# Designing a minibinder against a RatA family toxin

The target is a type II toxin-antitoxin system RatA family toxin from a Rhodospirillaceae bacterium.

Target sequence: MPAHRLHRDLPYSPDQLFQLVADVERYPDFVPWWAAARVRRREGDRVYYTDQVIRMGPMTQRFTSRTEMEPSHKIHVSATEKPFDRLAIDWAFSPSAAGCAVDLSLEFLFKSATLARMLALVSGEAAHTLMKAFEHRAHSLFGTPQLGLDGIGHAH

Starting binder: GMLEFLRRMAKEYKTKKERLAQARQMRKDLREFFDDTEADFEARIAAGEKSDGLPPYASFEEELADTERQHAEVDAAFKQLFADIEASSDDDD

Predicted complex (target, then binder):
């Protein structure tokens, strides 16, 4: 299964974007194909396990994932249980001139060949939808609407 | 929906014969996936495992019922897909 890689340069701090991505229980509020998420267990302050349901075209899939974090720098999400042979999602947050360079890598490998074919039909769109959803959420939480010529201050 | 996805996957093949063979393989694969998933939920229920209450589900019994509903929808989609392929105008071949 192909890995999908995306890059965005966003005008927010690495810590702001890291905290947004780490808050997995909020994903159903703004990620269209994320139907449910609940953290069921934490191991210290850098590892947690999440039960979730995602939409894959006309089907939904329940799975448990493990998230490992390097605060303000990296988030690694993995699963090796049914329905996956391998799931890997990697977020990296690096300081940049604009604020933060965000790198996202998604890899989904299913046990079923037919599910893998279904994922191939939607997987690029899913990755772009995920990044767009996070960008829009970041703008909602941290951004200020810009209506004039200057890019500083509140527009309200 | 499911039928539209199955149609798109079947259209990757040029001949009616190839599309029927692929539809049969896809049906087999998805049937195995649902059978395995249903068996896993049935085993958890039989073992007395308590659900975490992952919304919208309150129990593994509810998840199993939803899985069975999706399985039935997939079966119906394949029935229609086979009918569509059989009715397709490949008589020139």
């Amino acid at each position: 299964m192909p890995a999908h890689r995306l890059h965005r340069d966003l005008p927010y701090s690495p810590d702001q974007l890291f905290q947004l991505v780490a808050d997995v229980e909020r994903y159903p509020d703004f990620v269209p194909w994320w139907a449910a998420a609940r953290v069921r267990r934490r191991e210290g302050d850098r590892v947690y396990y999440t039960d979730q349901v995602i939409r894959m075209g006309p089907m939904t899939q329940r799975f448990t994932s493990r998230t490992e974090m390097e605060p303000s720098h990296k988030i690694h999400v993995s699963a090796t249980e049914k329905p996956f042979d391998r799931l890997a999602i990697d977020w990296a947050f690096s300081p940049s001139a604009a604020g933060c360079a965000v790198d996202l890598s998604l890899e989904f490998l299913f046990k079923s060949a037919t599910l893998a074919r279904m994922l191939a039909l939607v997987s690029g769109e899913a990755a772009h939808t995920l990044m767009k959803a996070f960008e829009h959420r970041a703008h909602s939480l941290f951004g200020t609407p810009q209506l004039g010529l200057d890019g500083i201050g509140h527009a309200h | 929906g499911m039928l539209e996805f199955l149609r798109r996957m079947a259209k990757e093949y040029k001949t009616k014969k190839e599309r029927l063979a692929q539809a049969r393989q896809m049906r087999k694969d998805l049937r195995e996936f649902f059978d395995d998933t249903e068996a896993d939920f049935e085993a958890r229920i039989a073992a007395g495992e308590k659900s975490d209450g992952l919304p919208p589900y309150a129990s593994f019994e509810e998840e199993l019922a939803d899985t069975e509903r999706q399985h039935a929808e997939v079966d119906a989609a394949f029935k229609q897909l086979f009918a569509d392929i059989e009715a397709s105008s490949d008589d020139d071949d």

All structures and effects on binding described here come from computation, not experiment.

## The helices facing the target's Thr114 and Arg117

The first step is Leu30→Tyr + Glu63→Phe. In the binder, Leu30 of helix 2 rests against the target's Thr114, and Glu63 of helix 3 forms a salt bridge with the target's Arg62. Computed binding goes down sharply. The variant has no reliable bound arrangement, so its contacts cannot be read. Crowding at position 30 and the loss of a charge pair are both plausible causes.

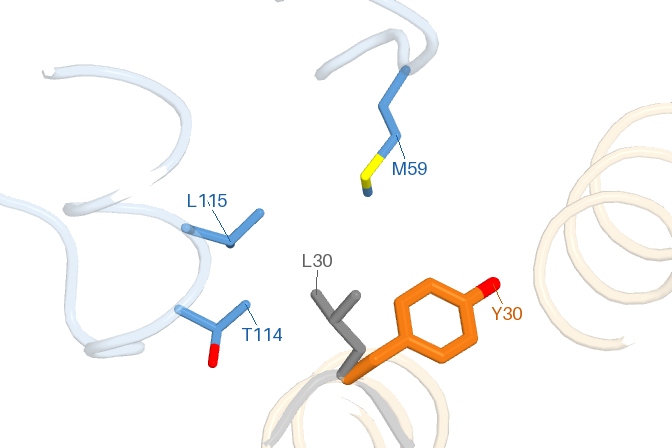
Leu30→Tyr, laid onto the earlier design's pose near the target's Met59, Thr114 and Leu115, with the old side chain gray, the new one orange and target residues blue. Dashes in these pictures mark polar contacts in a single prediction; the discussion ignores those that don't recur across predictions.

Glu12→Ile replaces a helix 1 residue that pairs with the target's Arg117. Computed binding stays about level. The isoleucine finds no lasting partner, and the binder's Met2 loses touch with the target's Met118. This salt bridge seems dispensable, perhaps because water competes for both charges. The parent sequence, meaning the best design so far, keeps its glutamate.

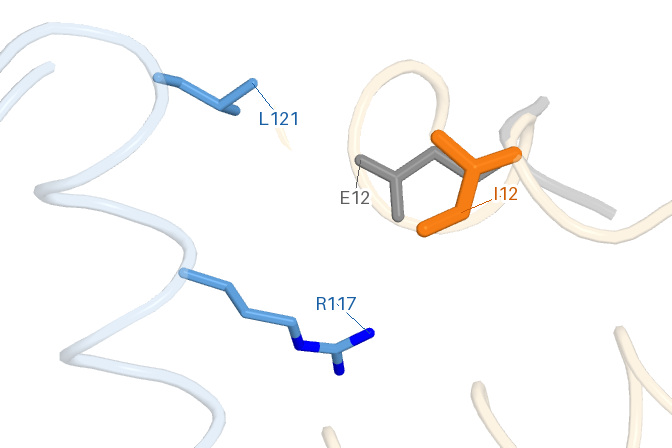
Glu12→Ile, with the target's Arg117 and Leu121.

Next comes Arg8→Glu + Met26→Trp. The binder's Arg8 only grazes the target's Leu121, while Met26 in helix 2 lies against the target's Thr114. Computed binding goes up, and both swaps enter the parent sequence. Glu8 settles against Leu121 and Trp26 keeps the Thr114 contact. The target's Arg117 now hydrogen-bonds to the binder's Tyr13 instead of the backbone of Met9. The broad indole may cover more surface, and an acid may be more welcome near Arg117, but this step cannot separate the two effects.

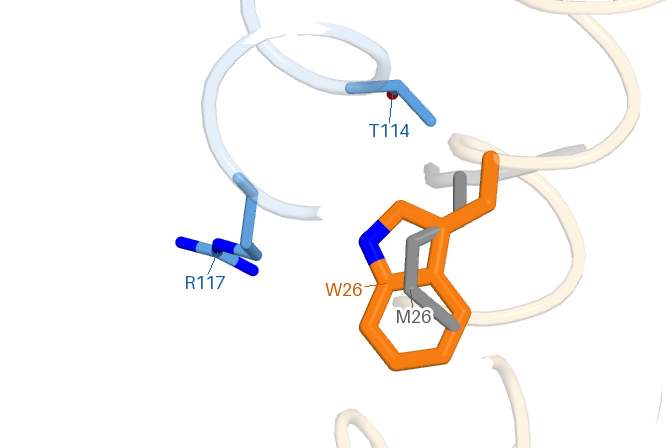
Met26→Trp, with the target's Thr114 and Arg117.

## The binder's long loop and its flanking helices

Leu54→Ser alters the loop between helices 2 and 3, where leucine nestles among the target's strand residues Ala36, Ala37, Arg38 and Asp51. Computed binding goes down. Serine makes no stable contact, the binder shifts, and its Asp52 and Gly53 lose their backbone hydrogen bonds to Arg38. New contacts with the target's Lys82 and Arg40 do not compensate. The leucine probably anchors the loop, holding its neighbors where they can hydrogen-bond.

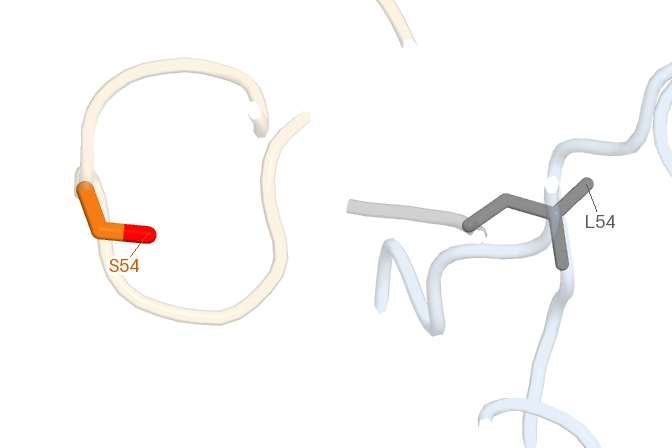
Leu54→Ser, with the old binder laid onto the new pose and no target residue close enough to draw.

In helix 3, Gln70→Asn shortens a side chain that hydrogen-bonds to the target's Thr60, including its backbone. The result is a fall in computed binding. Asparagine offers the same amide but hardly reaches Thr60. Being one methylene shorter, it likely cannot place that group at hydrogen-bonding distance.

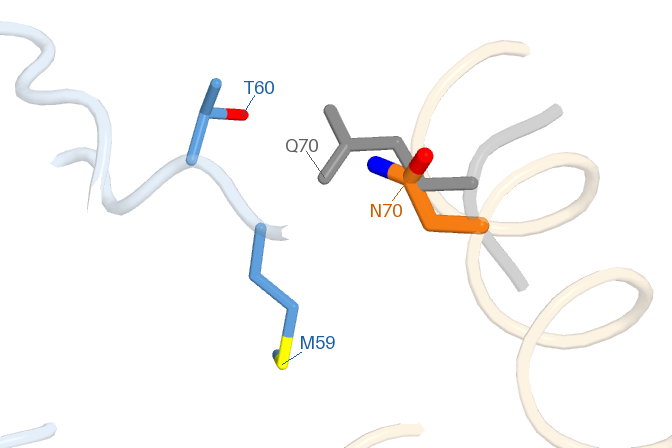
Gln70→Asn, with the target's Met59 and Thr60.

Asp52→Lys reverses a charge in the loop. The aspartate has a backbone hydrogen bond to the target's Arg38 and a salt bridge with the target's Arg40. Computed binding goes down here too. Lysine keeps neither interaction and merely brushes Arg38. A positive side chain is probably a poor neighbor for these arginines.

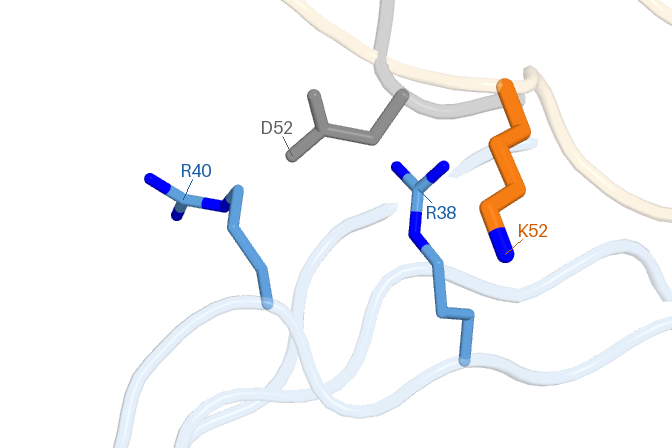
Asp52→Lys, with the target's Arg38 and Arg40.

Leu30→Phe acts on a binder residue that, in the current parent sequence, touches the target's Thr114, Leu115 and Met118. With this swap, computed binding goes down. The ring reaches the target's Met59 but gives up Leu115, and contacts between the distant binder loop and the target's Ala37 and Arg38 rearrange. Together with the earlier tyrosine variant, this suggests that the space fits a branched aliphatic side chain better than a flat ring.

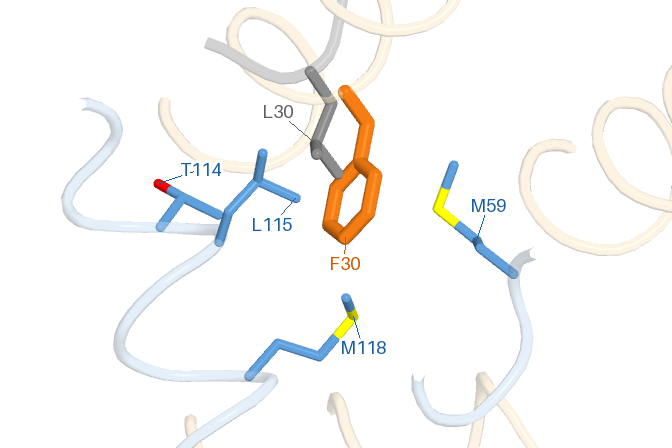
Leu30→Phe, with the target's Met59, Thr114, Leu115 and Met118.

The following step is Leu54→Tyr + Asp66→Lys. The binder's Leu54 sits in its niche by the target's Ala36 and Arg38, and Asp66 of helix 3 is in faint contact with the target's Thr60. Computed binding drops. Tyr54 only skims the target's Glu25 and Arg38, and Lys66 has no consistent partner. The binder moves, breaking its Gly53 hydrogen bond to Arg38, its Glu63 salt bridge to Arg62 and its Gln70 hydrogen bond to Thr60. The ring may not fit the niche, and lysine adds positive charge near an arginine-rich surface, so either swap could be responsible.

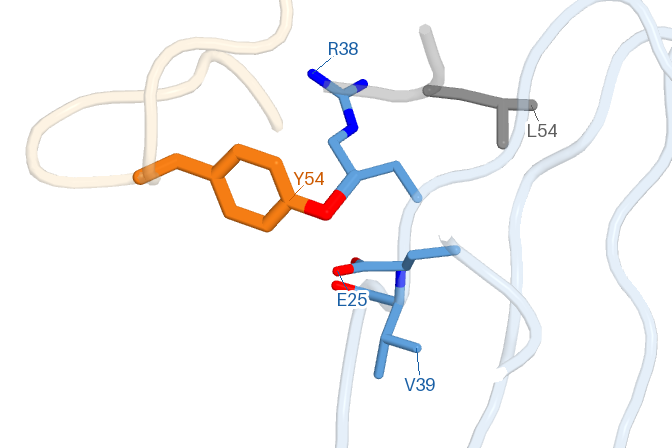
Leu54→Tyr, with the old binder laid onto the new pose, near the target's Glu25, Arg38 and Val39.

## Around the target's Pro58, Arg62 and Met118

Met9→Ser + Phe60→Tyr changes helices 1 and 3. The binder's Met9 lies across the target's Arg117 and Met118, whereas Phe60 is only marginally in touch with the target's Arg62. Computed binding goes down. Ser9 scarcely meets Arg117, and Tyr60 remains as peripheral as the phenylalanine was. Helix 1 resettles, with Phe5 and Leu6 moving onto Met118 while Phe5 leaves the target's Gly57 and Val122. Losing methionine's nonpolar bulk is the likelier cause, although the swap is not tested alone.

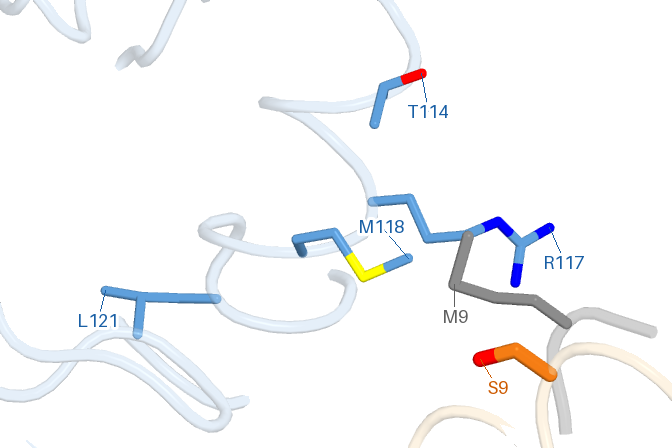
Met9→Ser, with the target's Thr114, Arg117, Met118 and Leu121.

At the binder's N-terminus, Gly1→Glu replaces a residue that just brushes the target's Pro58. Computed binding is essentially unchanged, and the swap is not kept. Glutamate makes the same glancing contact, as might be expected of a chain end that is free to face the solvent.

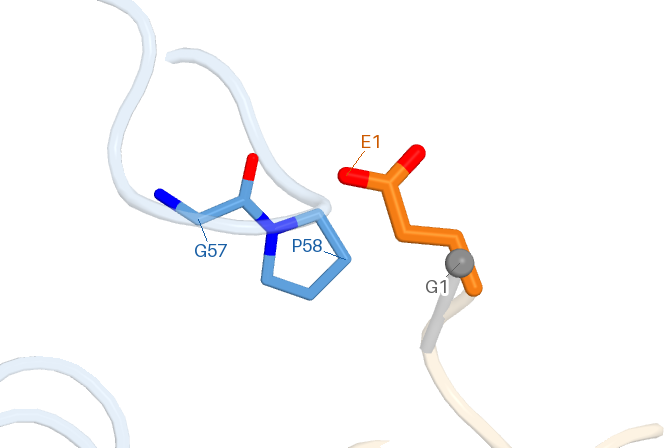
Gly1→Glu, with the target's Gly57 and Pro58.

In Trp26→Leu + Glu63→Trp, the binder exchanges the indole on the target's Thr114 and the acid paired with the target's Arg62. Down goes computed binding. Leu26 leaves Thr114 and makes only slight contact with the target's Arg117. Trp63 leans on the target's Val53 and Arg62 but cannot form a salt bridge, and the binder's Gln70 loses a hydrogen bond to Thr60. The added nonpolar contact apparently does not repay these losses, though the share of each swap is unknown.

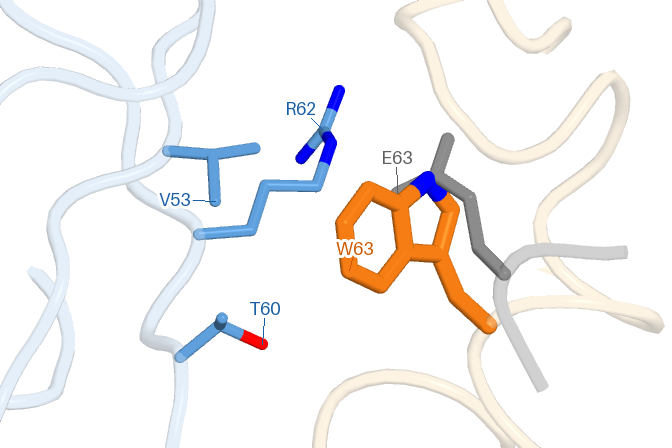
Glu63→Trp, with the target's Val53, Thr60 and Arg62.

Met2→Glu + Pro56→His + Gln70→Asp spans much of the interface. The binder's Met2 covers the target's Pro58, Met59 and Met118, Pro56 lightly touches the target's Ala35 and Ala36, and Gln70 hydrogen-bonds to the target's Thr60. Computed binding goes down steeply, and no dependable complex emerges. There are several possible reasons: Glu2 brings a charge to a greasy patch, removing proline may loosen the loop, and aspartate is as short as the asparagine tried at position 70.

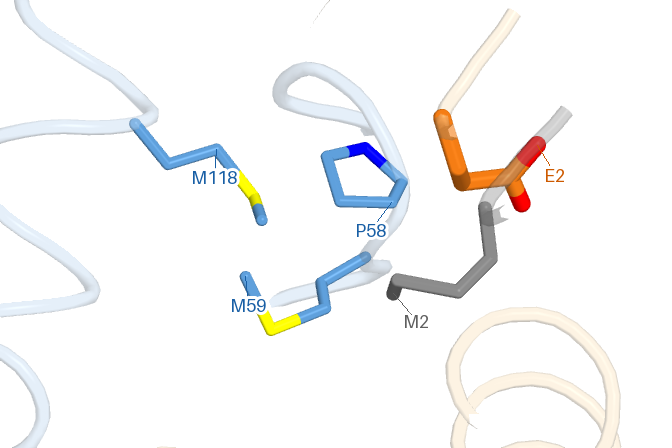
Met2→Glu, with the target's Pro58, Met59 and Met118.

Leu54→Arg + Gln70→Leu replaces both the binder's nonpolar contact with the target's Ala36, Ala37, Arg38 and Asp51 and its hydrogen bonds to the target's Thr60. This brings a large fall in computed binding. Arg54 still touches Asp51 and hydrogen-bonds to the target's Thr64, but its charge ends up close to that of the target's Arg62. Leu70 meets the target's Met59 and has no polar group to offer Thr60. Helix 1 also loses contacts with the target's Arg117 and Leu121. Charge repulsion and the missing hydrogen bonds probably both contribute.

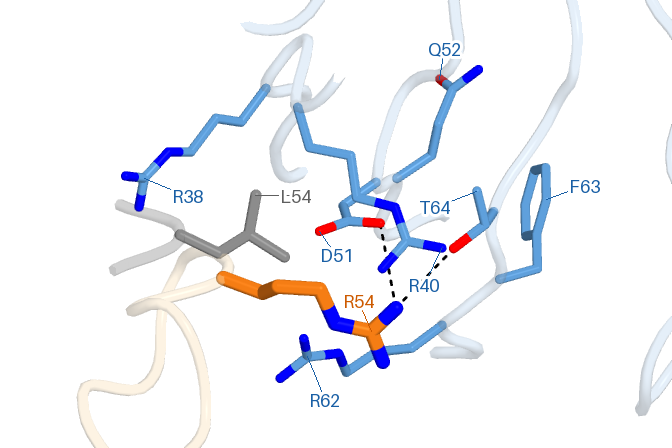
Leu54→Arg, with the target's Arg38, Arg40, Asp51, Gln52, Arg62, Phe63 and Thr64.

## Along the target's Gly57 to Arg62 stretch and the neighboring strands

Phe5→Tyr adds a hydroxyl to the helix 1 ring that sits among the target's Gly57, Pro58, Leu121 and Val122. Computed binding goes up, and Tyr5 joins the parent sequence. The ring keeps Gly57, Pro58 and Val122, and here touches Met118 in place of Leu121. No hydrogen bond to the target appears, so the contacts do not clearly explain the gain.

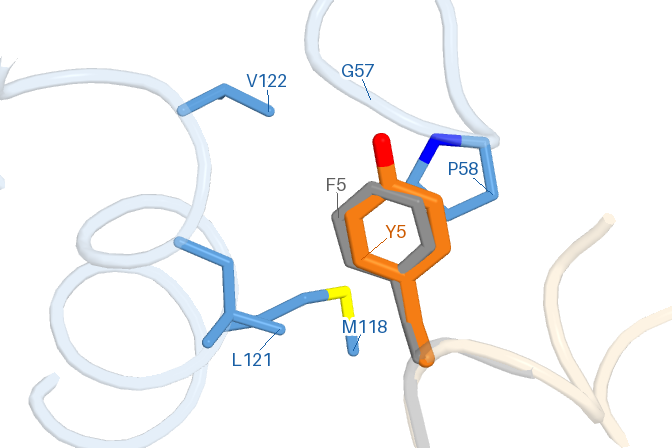
Phe5→Tyr, with the target's Gly57, Pro58, Met118, Leu121 and Val122.

Thr37→Tyr + Ala43→Arg + Gln70→Glu follows. In helix 2, Thr37 hydrogen-bonds to the target's Lys82 and Ala43 has no regular partner, while Gln70 in helix 3 hydrogen-bonds to the target's Thr60. Computed binding rises, and all three swaps are carried forward. Tyr37 lies against the target's Arg62 and Lys82 and hydrogen-bonds to their backbones. Glu70 preserves the Thr60 bonds and adds close contact with Met59 and Thr60, while Arg43 stays out of the interface. The binder's Asp36 also gains a salt bridge with Lys82. Tyrosine's reach and glutamate's glutamine-like length are plausible sources of the gain, but neither is isolated.

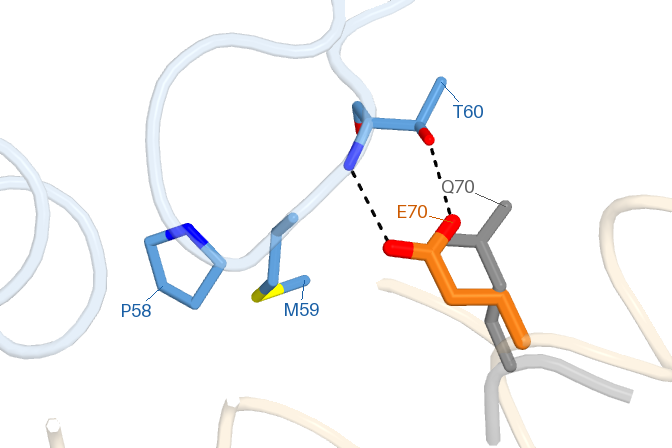
Gln70→Glu, with the target's Pro58, Met59 and Thr60.

Phe33→Tyr adds a hydroxyl to the helix 2 ring lying against the target's Met59 and Leu115. Computed binding goes down by a wide margin. Tyr33 keeps those contacts, reaches the target's Pro83 and even hydrogen-bonds to the backbone of Thr60. However, the binder's neighboring Tyr37 loses its hydrogen bonds to the backbones of Arg62 and Lys82, and the binder's Arg69 comes near the like-charged Arg55 of the target. Accommodating the hydroxyl seems to disturb more than its new bond is worth.

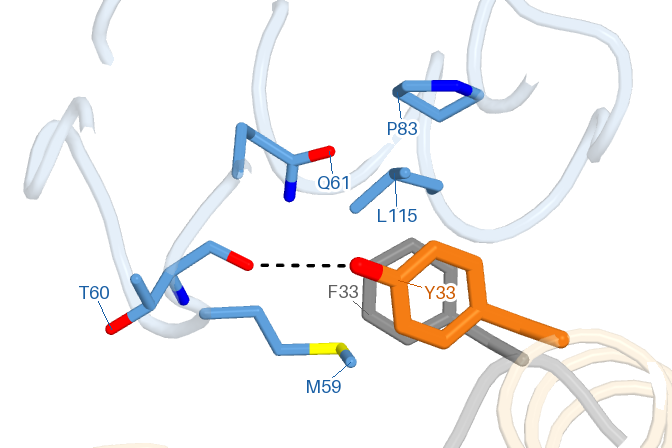
Phe33→Tyr, with the target's Met59, Thr60, Gln61, Pro83 and Leu115.

Gly53→Leu puts a side chain on a loop residue whose backbone hydrogen-bonds to the target's Arg38 and Arg40. Computed binding goes down. Leucine touches the target's Asp51, but those hydrogen bonds disappear, and the binder's Leu54 slips off the target's Ala36. Glycine probably permits a backbone shape or a close approach that leucine cannot.

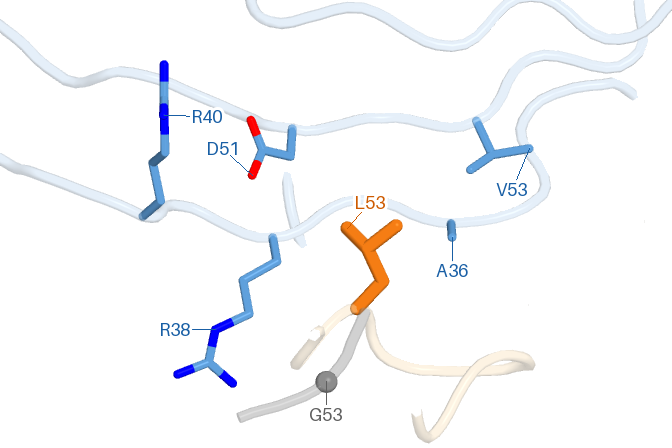
Gly53→Leu, with the target's Ala36, Arg38, Arg40, Asp51 and Val53.

## What this target wants from a binder

The best design carries Phe5→Tyr + Arg8→Glu + Met26→Trp + Thr37→Tyr + Ala43→Arg + Gln70→Glu. Its computed binding is far above that of the starting binder, and its interface is predicted with confidence.

Final binder: GMLEYLREMAKEYKTKKERLAQARQWRKDLREFFDDYEADFERRIAAGEKSDGLPPYASFEEELADTEREHAEVDAAFKQLFADIEASSDDDD

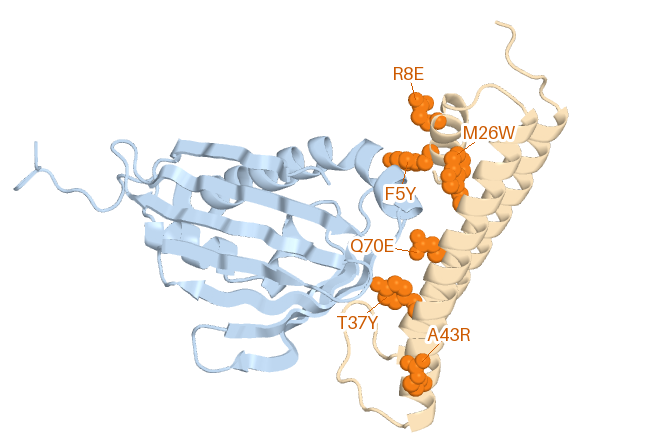
The whole final complex, with the target pale blue, the binder pale orange and the side chains that differ from the start as orange spheres.

The predictions favor covering the target's Pro58, Met59 and the helix from Thr114 to Val122 with largely nonpolar side chains. The binder's Met2, Tyr5, Met9, Trp26, Leu30 and Phe33 do this work. Fit matters as much as chemical class: tyrosine is preferred to phenylalanine at position 5, the reverse holds strongly at 33, and leucine is preferred to an aromatic ring at 30.

Along the target's strands, they favor a binder loop with an acid at 52, glycine at 53 and leucine at 54. At binder position 70, they favor a polar side chain long enough to hydrogen-bond to the target's Thr60, such as glutamine or glutamate.

The target's Arg40, Arg55, Arg62 and Lys82 are met in the final model by the binder's acidic Asp36, Asp40, Asp52, Glu63 and Asp66, with Tyr37 spanning Arg62 and Lys82. Most of these are not tested singly. Binder positions 1 and 12 appear more forgiving.

The predictions argue against positive charges beside the target's strand arginines, against shortening the side chains that anchor the binder, and against added bulk that gains a contact by displacing a neighbor's.